Nanobody design against an Oceanithermus glutaredoxin domain protein

The site on this glutaredoxin domain-containing protein from Oceanithermus posed a problem of mixed chemistry: a binder had to cover a largely nonpolar helix face and nearby loops while accommodating both an acidic and a basic side chain. All structures and binding outcomes here were computed, and none was measured.

Target sequence: MNPPEVVLLTAPGCRRSERVRRAFKRAGLPFRELPLDDPEGARIAAEHRILASPGILVCGQPVGVFELFPECRFDPARLAARLKEVAPC

Starting nanobody: QVQLAETGGGLVQPGGARTLSCAASESSSNVFYWGWYRQAPGKPRELVAEIFRTGLIVYGDSLKGRFTISRDNAANTVNLQMNNLAPEDTALYYCNAMFLRRGRKYEYWGQGTQVTVSS

Folding the sequences together gives this model.
């Protein structure tokens, strides 16, 4: 099993976290979910100064939700462009 | 030095199907992404499809639903299944691949394979 290049940091009961999760699943995108109330999720959020849920990291680099969701819709081409920019993981 | 070789092109009737294949001369275990592009005479080259090693797939805007990209890591290939072909799909089809080696990115391109859909 290949490790996912995308990490989704979520908060319990957060509607935006649920919407992003559903969009990633609908697109067939492999991702790792880490709740922000989990010690590892909290550590990653603090390290990258992520102050709101959900948080998205691509190969360890934070990416804004709006960057990947133009007009509130997930755009896989935006994620692909970001993957080409960051250091491979 | 990696070489990419496309196969599967040729003449096809409208409404027909064709599978293109692109083989790498070295193990594809280090491939970060594969891509298919096409260029018709007098037009700019356009993206057809990309597949990343984690499974993310992106298709060109005008190709939704008719084309499918897949990879076979054991065969070191990427494939493009093309269905319901029309004359506007006539083009030279290229594969490319981005290899990762010791933290460096190396992009390679094939020579292309011609797909011609009769009118």

Numbering is sequential along each chain, with no antibody scheme applied. The nanobody's CDR2 lay across the target's helical P76, A77, L79, A80, L83 and K84 and reached its loop residues E5 and L29. CDR1 met the target's L83 and K84, and CDR3 its K84 and P88. Each candidate was made by mutating the template, the best design so far.

The first candidate combined E to Y at position 50 with F to K at position 52, in CDR2. Against the template, predicted binding was far weaker. Binder E50 had formed a salt bridge with target K84, and F52 had covered the target's A80, L83 and K84. No reliable pose emerged. Removing the acid and placing a lysine near K84 could both have hurt, but their effects were not separated.

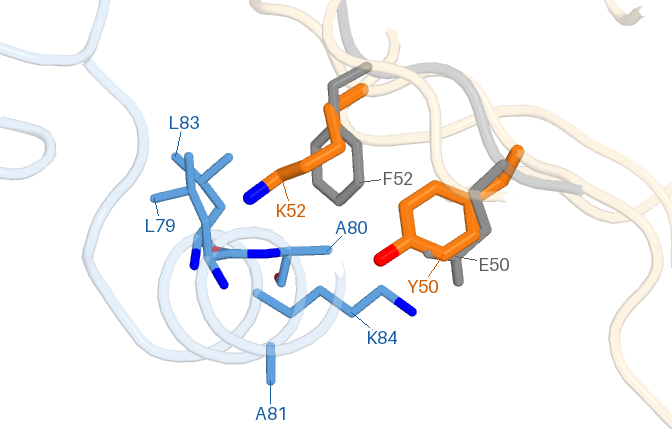
E to Y at 50 and F to K at 52, laid onto the earlier pose near target A80, L83 and K84, with old side chains gray, new ones orange and target residues blue. Throughout, dashed lines are the polar contacts of just the one model drawn; the description keeps to bonds found in a majority of the models.

When it came to L to I at position 56 with L to M at position 100, predicted binding got worse. Binder L56 had rested against the target's L29, L79 and A80, and L100 against its P88. The candidate could not be placed with confidence. Both mutations preserved nonpolar character, which suggested that shape mattered at one position or both.

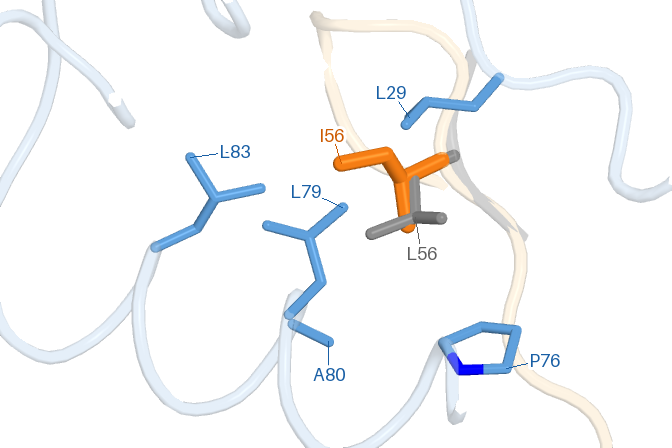
L to I at 56, near target L29, L79 and A80.

The candidate with V to F at position 58 was expected to lose affinity. The valine had sat against the target's P76 and A77. No dependable pose was found, but a phenyl ring may have been too bulky so close to the helix.

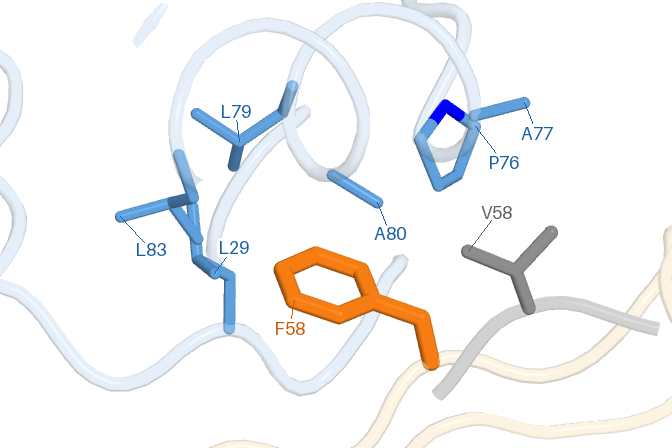
V to F at 58, near target P76 and A77.

The candidate with Y to R at position 33, in CDR1, probably bound far less strongly. The tyrosine had lain against target K84. The new pose was unresolved, though setting a positive charge beside that lysine was a plausible cause.

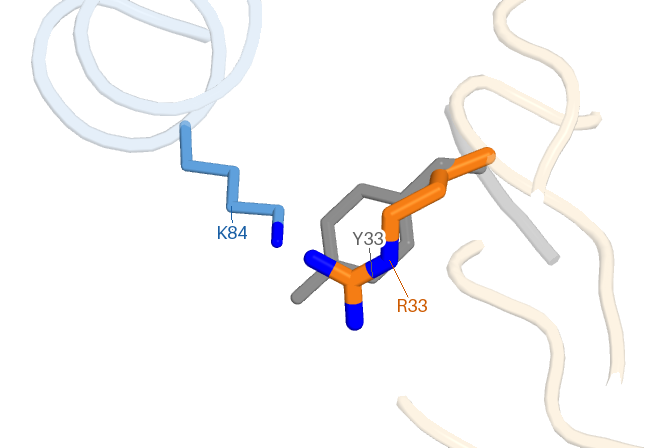
Y to R at 33, beside target K84.

With T to F at position 54, the modelled binder held the target more firmly. Threonine had touched only target E5, whereas phenylalanine also reached L29, P30 and L83, apparently filling a nonpolar patch between loop and helix. Binder F32 and K105 also gained contact with target A87, the latter through a backbone hydrogen bond. This candidate became the template.

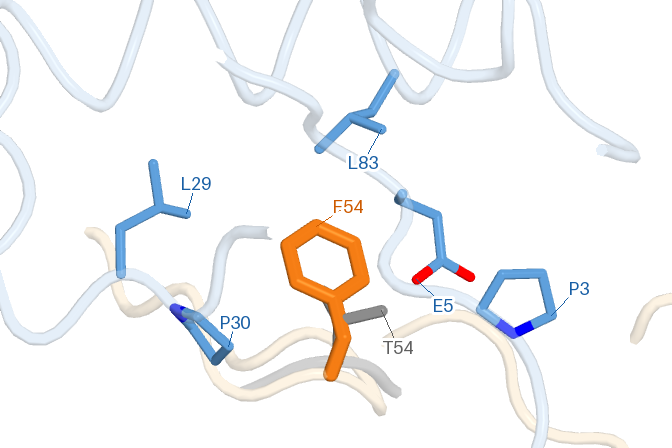
T to F at 54, among target E5, L29, P30 and L83.

Once V to K at position 58 was introduced, predicted binding became far looser. No trustworthy pose showed what replaced the valine's contacts with target P76 and A77. Like phenylalanine, lysine may have been too long, and it also brought a charge to a nonpolar spot.

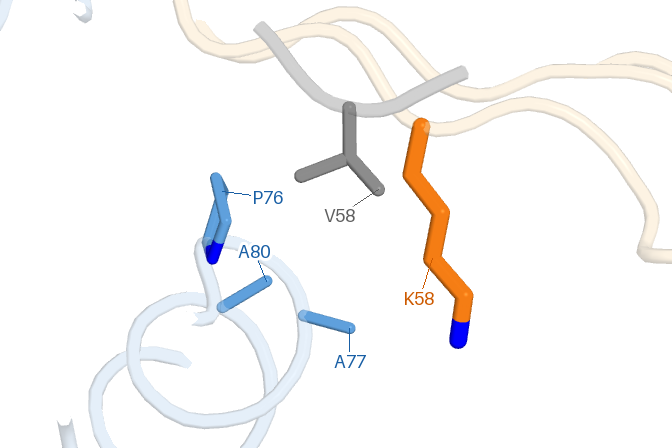
V to K at 58, near target P76, A77 and A80.

For F to W at position 52 versus the template, predicted binding was about equivalent. Both rings covered the target's A80, L83 and K84. Binder K105 gained contact with target P88 but lost its hydrogen bond to A87, and binder F32 left L83 and A87. The larger ring seemed to fit without net benefit, and the template stood.

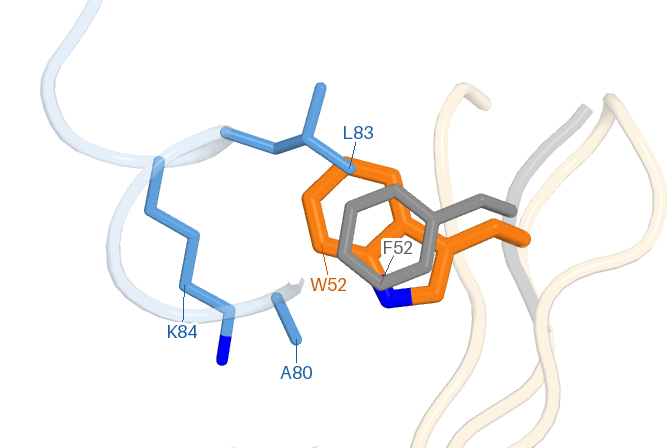
F to W at 52, against target A80, L83 and K84.

As for F to W at position 32, predicted binding got better. Phenylalanine had touched the target's L83 and A87, while tryptophan met E5 and P88 instead. Binder F54 gained target V6, and binder K105 exchanged its A87 hydrogen bond for contact with P88. The broad indole plausibly suited the proline ring, and the mutation was carried forward.

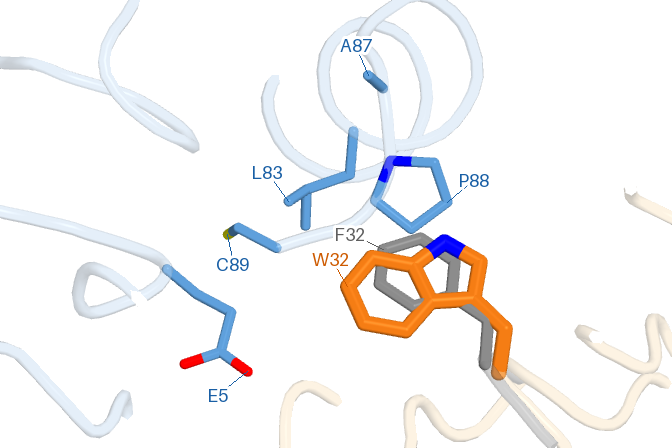
F to W at 32, near target E5, L83, A87 and P88.

The candidate pairing S to A at position 28 with F to W at position 52 was expected to gain affinity. Neither residue at CDR1 position 28 made lasting contact with the target, and W52 kept the same partners, the target's A80, L83 and K84, so contacts did not explain the gain. W52 alone had been neutral, but before W32 was present, leaving the credit unassigned. Both mutations entered the template.

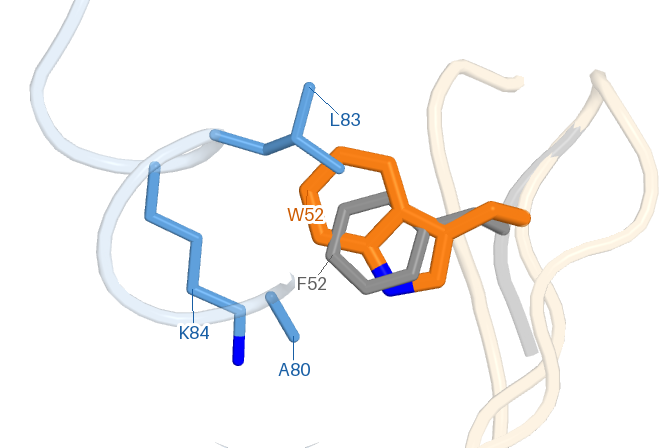
F to W at 52, with target A80, L83 and K84.

The candidate with Y to I at position 33 and G to P at position 103 probably bound far less strongly. Isoleucine still met target K84, and CDR3 position 103 still only grazed target P88. The contacts left the drop unexplained; loss of the aromatic face or a constrained loop could have contributed.

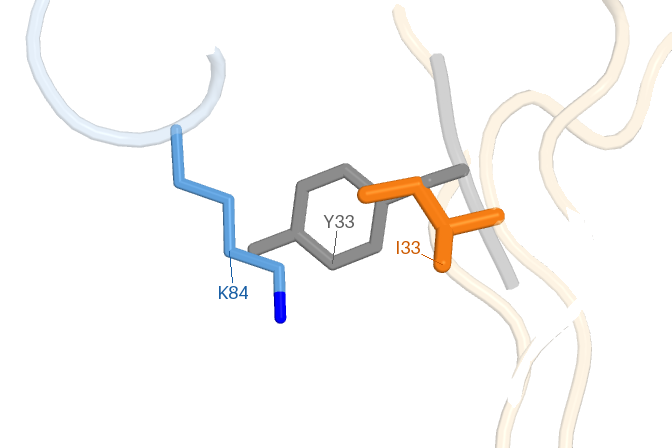
Y to I at 33, next to target K84.

With I to Y at position 57 and L to V at position 100, the modelled binder held the target far less firmly. Position 57 remained at the fringe of target P76, and valine still touched P88. Binder R53 regained a salt bridge it had made with target E5 in the starting design, but F54 lost the target's V6 and P30, and L56 lost A80. The pair apparently unsettled CDR2 packing by more than a salt bridge could repay.

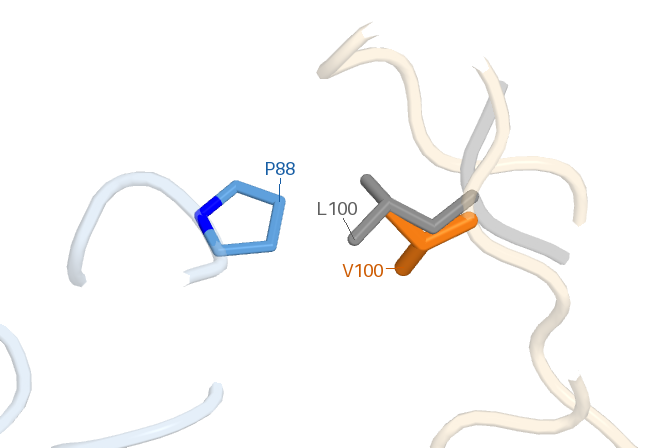
L to V at 100, beside target P88.

Once F to L at position 54 was made, the binder was predicted to bind far more loosely. Of the ring's partners on the target, E5, V6, L29, P30 and L83, leucine kept only E5 and L83. Being nonpolar was seemingly not enough without the ring's reach.

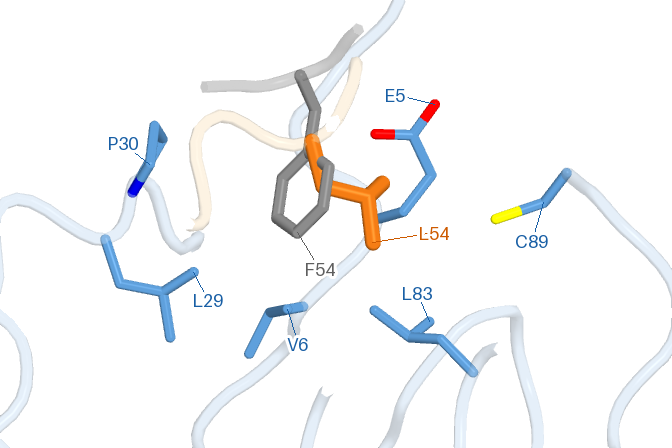
F to L at 54, among target E5, V6, L29, P30 and L83.

For V to I at position 58 with K to S at position 105, predicted binding was far weaker than the template's. Isoleucine added target A80 to P76 and A77. Serine lost the lysine's hydrogen bond to the backbone of target K84 and only brushed P88. Binder Y37 gained a hydrogen bond to K84, but F54 lost the target's V6 and L29, and L56 lost A80. Crowding at 58, the shortened side chain at 105, or both could have been responsible.

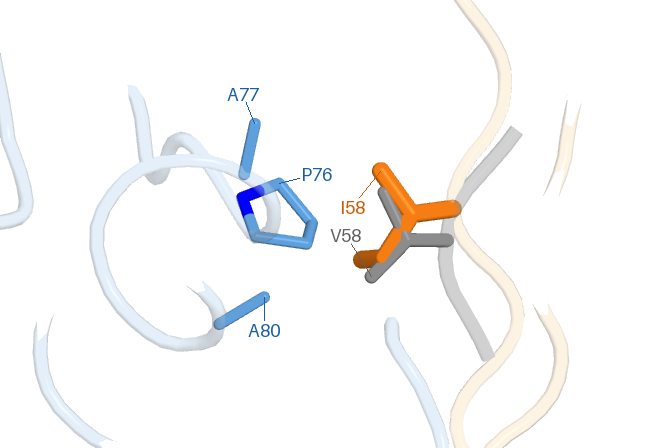
V to I at 58, near target P76, A77 and A80.

When it came to R to K at position 53, predicted binding stayed about where it was. In this template the arginine only skimmed the target's N2, E5 and C89, and lysine made no persistent contact, so there was probably little to lose. R53 was retained.

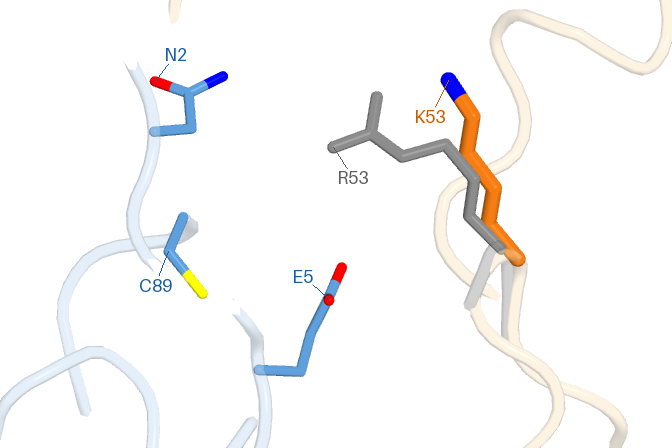
R to K at 53, near target N2, E5 and C89.

The candidate with F to T at position 54, restoring the starting residue, was expected to lose much affinity. Threonine kept only target P30 among the ring's partners, and binder L56 lost target L29. As with leucine, the smaller side chain appeared to leave the patch underfilled.

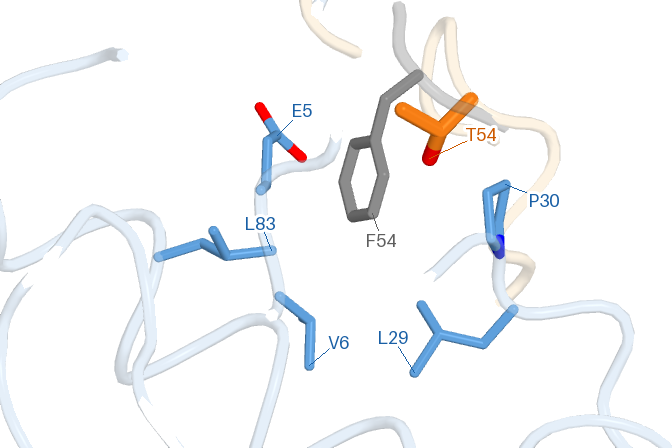
F to T at 54, with target E5, V6, L29, P30 and L83.

The candidate with W to V at position 32 probably bound far less strongly. Tryptophan, by then resting only on target P88, gave way to a residue with no stable contact, and binder F54 lost target V6. The indole may therefore have both covered the proline and helped position F54.

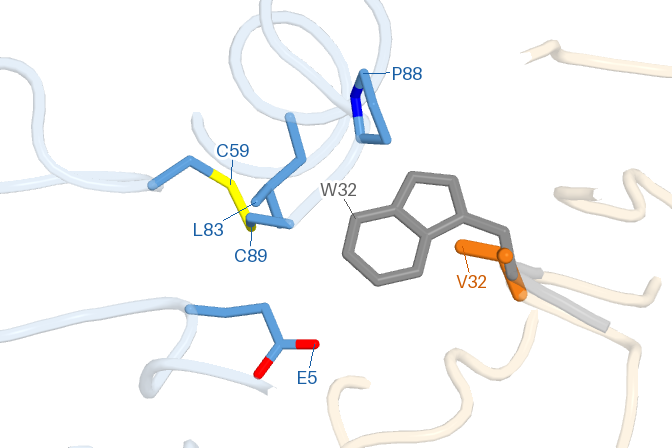
W to V at 32, near target E5, L83 and P88.

The best design overall carried S to A at position 28, F to W at positions 32 and 52, and T to F at position 54. Its predicted binding was far better than the start's, with moderate confidence in the modelled interface.

Final nanobody: QVQLAETGGGLVQPGGARTLSCAASESASNVWYWGWYRQAPGKPRELVAEIWRFGLIVYGDSLKGRFTISRDNAANTVNLQMNNLAPEDTALYYCNAMFLRRGRKYEYWGQGTQVTVSS

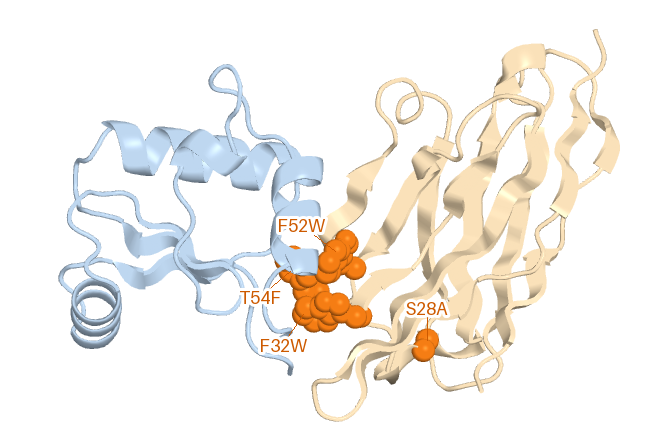
The final complex, with the target pale blue, the binder pale orange and side chains that differ from the start as orange spheres.

For this target, the predictions favored large aromatic side chains at three binder positions: phenylalanine at 54 across the target's E5, V6, L29, P30 and L83, tryptophan at 32 against P88, and tryptophan or phenylalanine at 52 over A80, L83 and K84. They also favored keeping a compact valine at 58 against target P76 and A77, and tyrosine at 33 beside target K84. The binder's E50 salt bridge, K105 backbone hydrogen bond and nonpolar L56 and L100 appeared worth preserving, although each was changed only alongside another mutation. Position 53 tolerated either arginine or lysine. The predictions argued against small residues at 32 or 54, bulky or long ones at 58, and new positive charge beside the target's K84.